Interviewer: The target is the anti-anti-sigma factor from Mycolicibacterium neoaurum.

Target sequence: MIRVAGVVDMLTAQILVERLDLALATAPSTLIVDLTEVEFFAAAGIAAVVHAHRIAGHACGLAVVADSYVVLRPITLSNADQEVNLCASMRDAFMLLDITVD

Starting binder: MRKKLKKLLEDADPDQIVLLEQLYRTLKRMKKKNSKKKLQEELEAWAEILAKGNKKSASKLVEEILDFVEETDDIDEIIKLIKDAIEKYRQ

Folding the sequences together gives this model.
Amino acid sequence: MIRVAGVVDMLTAQILVERLDLALATAPSTLIVDLTEVEFFAAAGIAAVVHAHRIAGHACGLAVVADSYVVLRPITLSNADQEVNLCASMRDAFMLLDITVD
Amino acid sequence: MRKKLKKLLEDADPDQIVLLEQLYRTLKRMKKKNSKKKLQEELEAWAEILAKGNKKSASKLVEEILDFVEETDDIDEIIKLIKDAIEKYRQ
């Protein structure tokens, strides 16, 4: 799981891209990107998660968790939600990725 | 260029107003950080993402803003134009 907080834009996104690339390089079966603590999410953030989704492909189930307008509006404005697996909660992400809880 | 951008801002639709609110915050942050290069990169990314998402008129609006930023050091003018457009829409 990768948890992101604060501002995600061109000033900060390289760190996120590197974390995503490193996580995917381990060939995980699932990856969850938790954006629930993000305070501002710009095009650089959208590009980072879309890139991660494309790298994950069929080999890794990738889910993005977001429940605030700060993340949801830019993602839906750009129609990027039609490509990435956007979930409203960690529980929904576990269900989507078929991760057993309890 | 200024006249064309001003007209595009005056004709902004509701989805474009959401975009303008996003760009307003980006412009203020990148101005505060004195980071014109990163501002240009963010605007380029927005234009590409919006075009790929089939949001062609929103992408064109961003490209006009990017052209303005590339041609001038007066970022305050575009911030004011965007703020005025948002406020006019919300009246």
């Amino acid at each position: 799981m990768i948890r992101v907080a604060g501002v995600v834009d061109m000033l900060t996104a390289q760190i996120l891209v590197e974390r995503l690339d490193l996580a995917l390089a381990t060939a995980p079966s699932t990856l969850i990107v938790d954006l629930t603590e993000v305070e501002f999410f710009a095009a650089a953030g959208i590009a980072a998660v879309v890139h991660a989704h494309r790298i994950a492909g069929h080999a890794c189930g990738l889910a993005v968790v977001a429940d605030s307008y700060v993340v949801l509006r830019p993602i839906t404005l750009s129609n990027a939600d039609q490509e990435v697996n956007l979930c409203a909660s960690m529980r929904d992400a576990f269900m989507l990725l078929d991760i057993t809880v309890d | 260029m200024r006249k064309k951008l001003k007209k595009l801002l005056e004709d902004a639709d509701p989805d474009q107003i959401v975009l303008l609110e996003q760009l307003y915050r980006t412009l203020k942050r990148m101005k505060k950080k004195n980071s014109k290069k990163k501002l240009q990169e963010e605007l380029e990314a927005w234009a590409e993402i919006l075009a790929k998402g089939n949001k062609k008129s929103a992408s064109k609006l961003v490209e006009e803003i990017l052209d303005f930023v590339e041609e001038t050091d007066d970022i305050d003018e575009i911030i004011k134009l965007i703020k005025d457009a948002i406020e006019k829409y919300r009246q």

Designer: Every structure here, like every gain, loss or tie, is computed rather than measured.

Interviewer: The first variant is A45L+R90Y. Binder A45, on helix 3, grazes target M10 and A43, while R90, on helix 5, has no lasting contact. What happens?

Designer: It is superior by the score and becomes the incumbent. L45 rests against target M10, A43, A44 and A47, while Y90 stays unengaged. Leucine probably covers this nonpolar patch better, though neither replacement is tested alone.

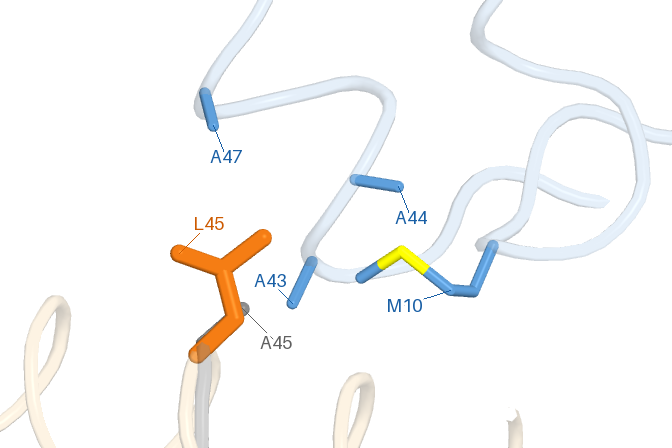
A45L beside target M10, A43, A44 and A47, with the old side chain gray, the new one orange and target residues blue. Throughout, dashed lines are the polar contacts of just the one model drawn; the text goes by what most predictions agree on, which may be fewer bonds.

Interviewer: What about Q22T+E42T? Binder Q22, on helix 2, touches target F40 and hydrogen-bonds to the F41 backbone. Binder E42, on helix 3, bonds to the backbones of target M10, A43 and A44.

Designer: Predicted binding is far weaker. No reliable pose emerges, so new contacts are unknown. Threonine may be too short for those bonds.

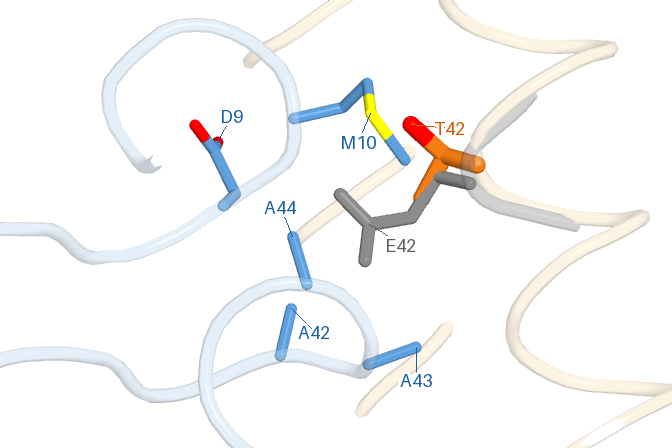
E42T, laid onto the earlier design's pose, near target M10, A43 and A44.

Interviewer: And E42A+L45I, changing that glutamate and the leucine on the target's alanine patch?

Designer: That is far inferior by the score. A42 only touches target M10, and I45 keeps just M10 and A43. Lost hydrogen bonds and thinner packing could both contribute.

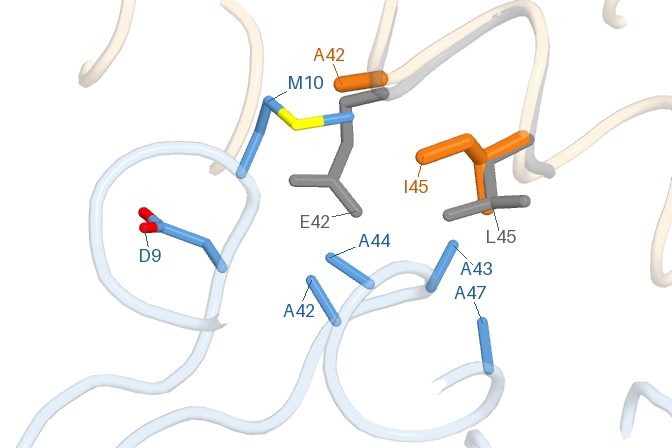
L45I and E42A beside target M10, A43, A44 and A47.

Interviewer: In K38A+K55L, helix 3's K38 lies against target M10 and L11, and the loop residue K55 brushes target L77 and N79. How does it fare?

Designer: It is predicted to bind more weakly. A38 keeps both neighbors and L55 meets target S78, but binder R29 loses target L11. Alanine may bury less surface than lysine's long stem.

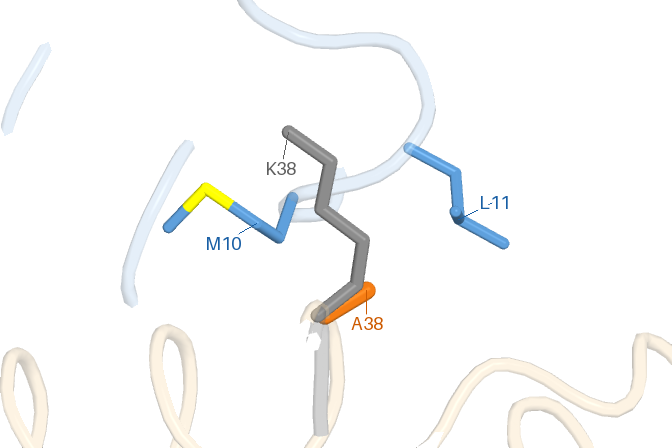
K38A beside target M10 and L11.

Interviewer: Suppose that loop replacement comes as E41K+K55L, where E41, on helix 3, touches target M10?

Designer: The score rates it inferior. K41 still touches target M10, and L55 again meets S78. Leucine in the loop is a shared suspect, but is never isolated.

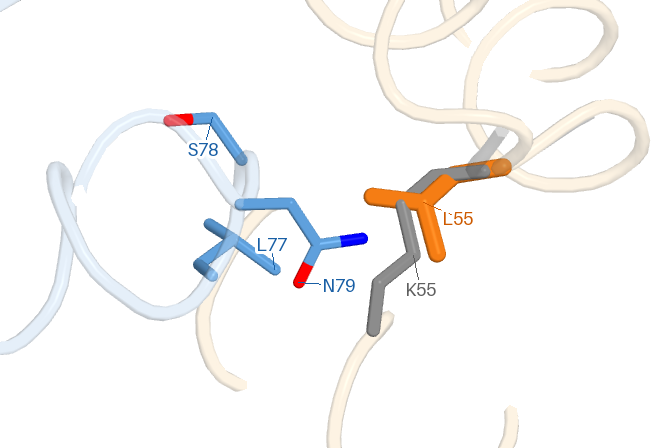
K55L near target L77, S78 and N79.

Interviewer: Next is R25L+K38R. On helix 2, R25 touches target F40 and bonds to the E39 backbone, while binder K38 lies against target M10 and L11.

Designer: Modelled binding weakens sharply. L25 keeps target F40 and R38 keeps both neighbors, but the E39 bond disappears. Leucine's side chain cannot donate that bond, which may explain the drop despite a new salt bridge from binder E21 to target R73.

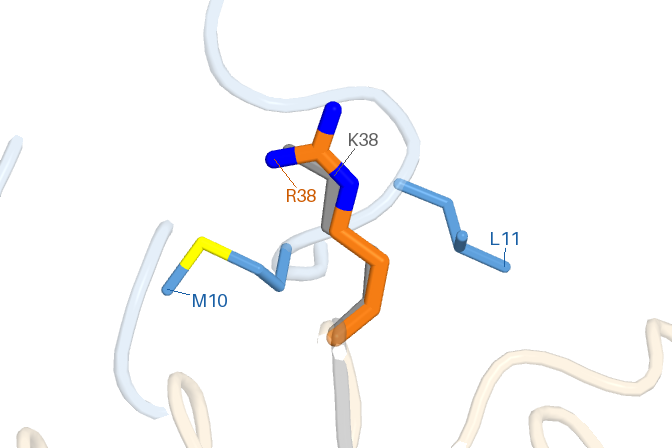
K38R beside target M10 and L11.

Interviewer: How about Q22H+K33Y on helix 2? Q22 bonds to the target's F41 backbone, and K33 touches target L11.

Designer: This variant is inferior by the score. Y33 retains target L11, and H22 touches F40, A42 and P74 but lacks the bond. Extra packing seems a poor substitute for it.

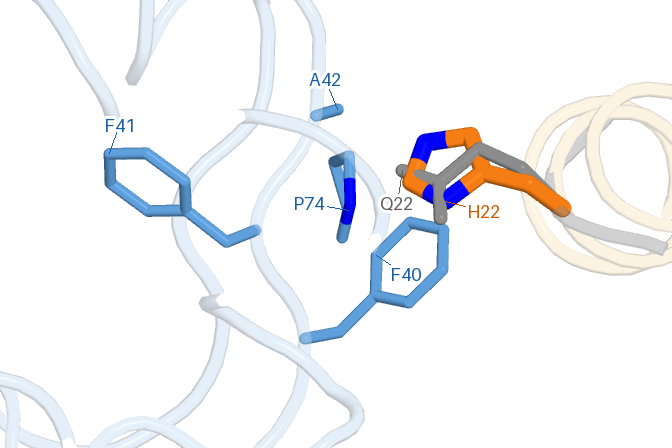
Q22H among target F40, F41, A42 and P74.

Interviewer: On the same helix comes R29L+M30H. R29 forms a salt bridge with target D9 and touches V7 and L11, and binder M30 also meets L11.

Designer: Weaker binding is predicted. H30 keeps target L11, while L29 trades all three partners for F40. Losing the charge pair is a plausible cause.

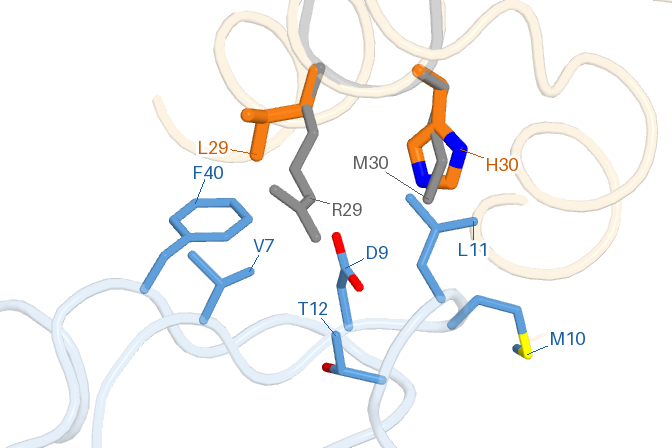
R29L and M30H near target V7, D9, L11 and F40.

Interviewer: And D15Q+R25D? Helix 2's D15 skims target L77, while R25 engages target E39 and F40.

Designer: By the score, it is greatly inferior. Q15 remains marginal. D25 pairs with target R73 but leaves E39 and F40, and binder R29 loses its bridge to target D9. Reversing the charge may pull the helix out of position.

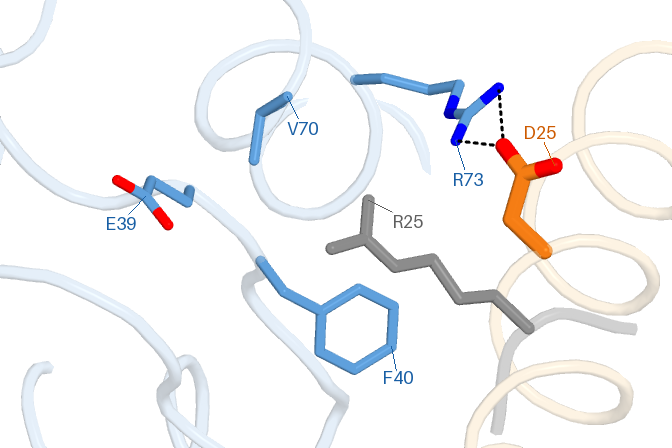
R25D with target E39, F40, V70 and R73.

Interviewer: What of Q22N+G53A? Q22 contacts target F40 and the F41 backbone, and G53, on helix 3, bonds through its own backbone to target N79.

Designer: It is predicted to bind more tightly, so both replacements join A45L+R90Y in the incumbent. N22 preserves glutamine's contacts, while A53 keeps its bond and adds packing against target S78 and N79. The shorter amide may fit well, and alanine may fill a gap and steady the helix, but their effects cannot be separated.

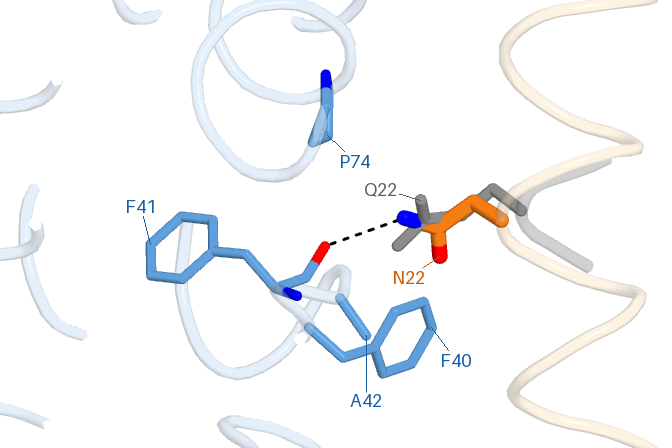
Q22N among target F40, F41, A42 and P74.

Interviewer: Now take M30H+K55R. Binder M30 touches target L11, and in this incumbent K55 bonds to the target's L77 backbone.

Designer: The pair is inferior by the score. Both contacts persist, and R55 also leans on target L77, so the contacts leave the decline unexplained.

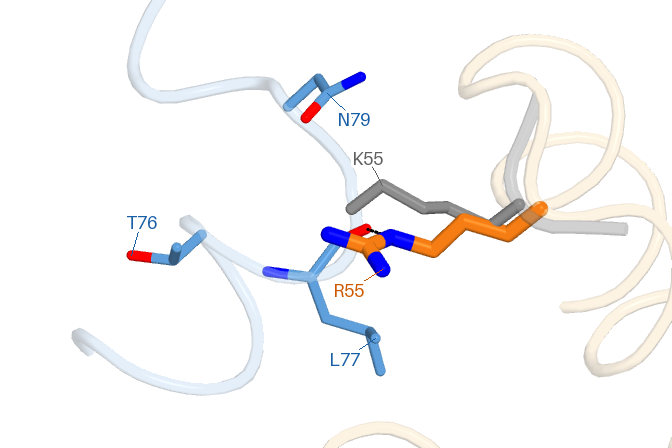
K55R near target T76, L77 and N79.

Interviewer: What does E41K+I49L do? On helix 3, E41 meets target M10, and I49 meets target A43, I46 and S78.

Designer: The score is about level, so the incumbent stays. K41 keeps target M10, and L49 loses only S78. Retaining the nonpolar contacts apparently suffices.

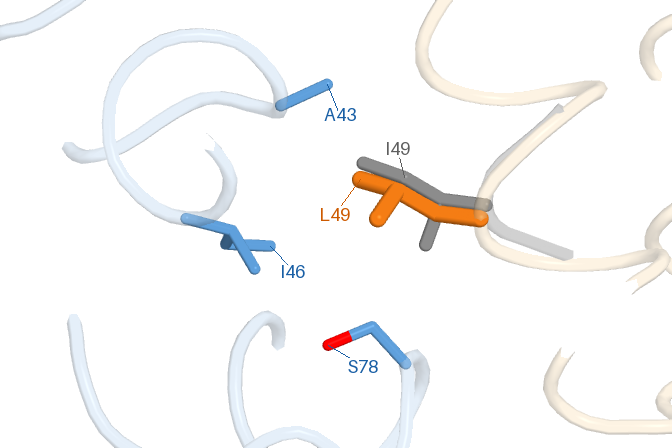
I49L beside target A43, I46 and S78.

Interviewer: And K55R+K88R? K55 has its bond to target L77, while helix 5's K88 has no stable partner on the target.

Designer: Predicted binding is essentially unchanged. R55 adds bonds to target N79 and the T76 backbone, perhaps offset by the cost of shedding water.

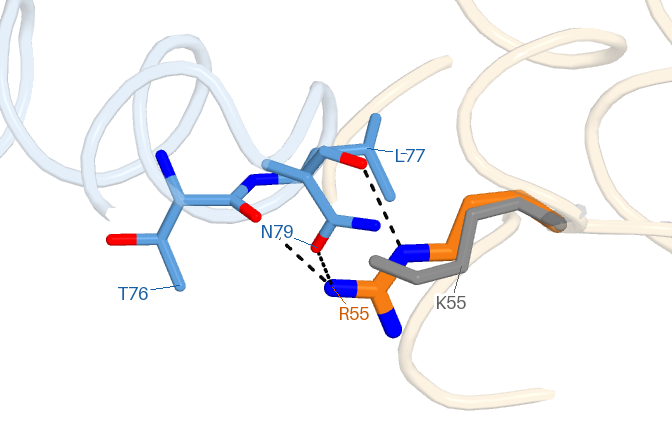
K55R with target T76, L77 and N79.

Interviewer: What if that loop change comes as T26S+K55R? T26, on helix 2, lightly touches target F40 and A42.

Designer: It roughly ties with the incumbent. S26 touches just as lightly, and R55 makes the same extra bonds. Threonine's methyl seems to matter little.

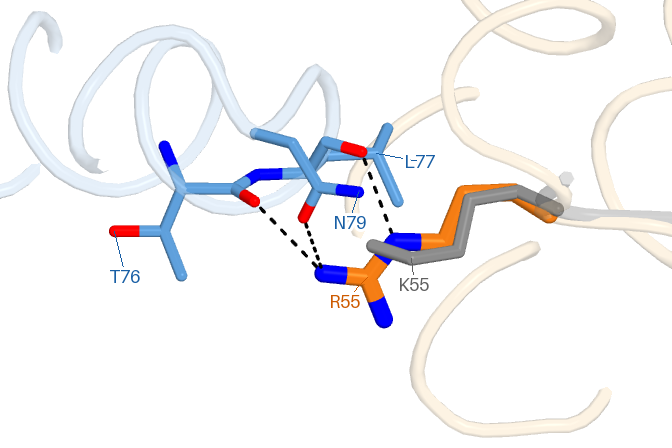
K55R beside target T76, L77 and N79.

Interviewer: And as K55R+A85G, where helix 5's A85 makes no persistent target contact?

Designer: Again the score is comparable, and the incumbent remains. R55 repeats its bonds, and G85 gains no partner. These ties suggest that M30H caused the decline with M30H+K55R.

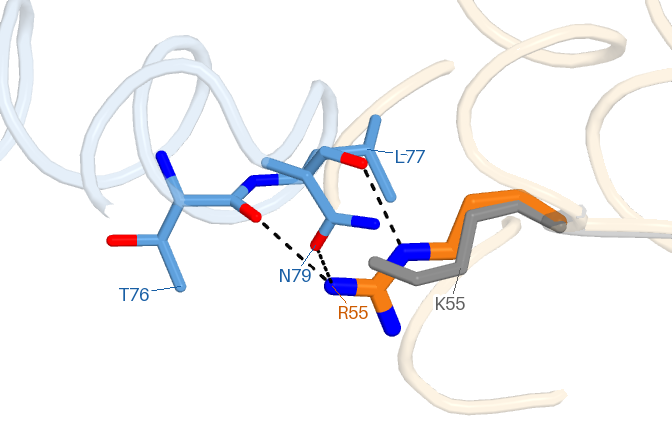
K55R alongside target T76, L77 and N79.

Interviewer: Consider V18I+L45P. Helix 2's V18 rests on target R73 and L77, and binder L45 covers target M10 and the alanine patch.

Designer: It is expected to bind much more weakly. I18 keeps both partners, but P45 merely grazes target A43, and binder R29 and M30 lose target L11. Proline probably distorts helix 3 as well as removing leucine's packing.

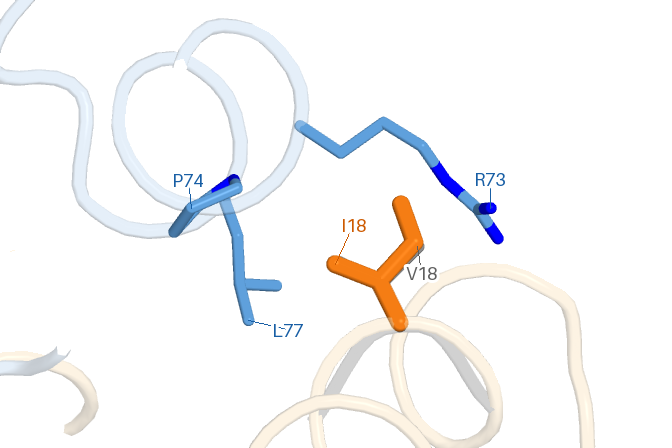
V18I near target R73, P74 and L77.

Interviewer: Which design comes out best overall?

Designer: The one carrying Q22N+A45L+G53A+R90Y. It is far superior to the start by the score, and its interface is confidently predicted.

Its sequence: MRKKLKKLLEDADPDQIVLLENLYRTLKRMKKKNSKKKLQEELELWAEILAKANKKSASKLVEEILDFVEETDDIDEIIKLIKDAIEKYYQ

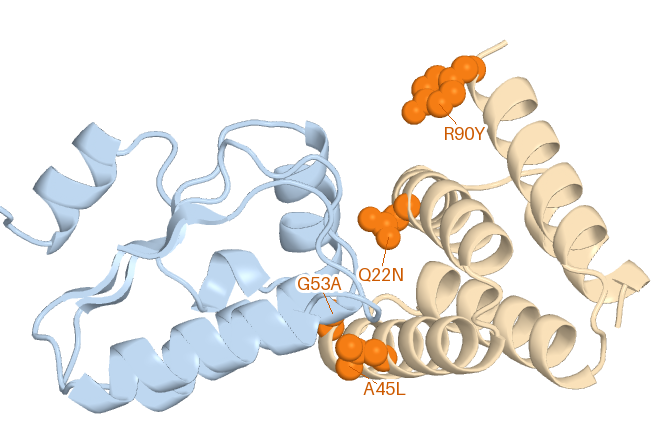
The final complex, with the target pale blue, the binder pale orange and side chains that differ from the start as orange spheres.

Interviewer: So what does this target want from a binder?

Designer: The predictions favor polar side chains that reach the target's backbone: an amide at binder position 22 for F41, arginine at 25 for E39, and glutamate at 42 for M10, A43 and A44. They also favor arginine at 29 opposite target D9, leucine at 45 over the alanine patch, and alanine at 53 beside target S78 and N79. Binder W46, never varied, sits against target I46, P74 and L77, while position 49 appears to accept isoleucine or leucine, and 55 lysine or arginine.

Since the replacements come in pairs, these preferences are inferences. The predictions argue against removing the backbone bonds or the salt bridge, and against an acid at 25, histidine at 30, leucine at 55 or proline at 45.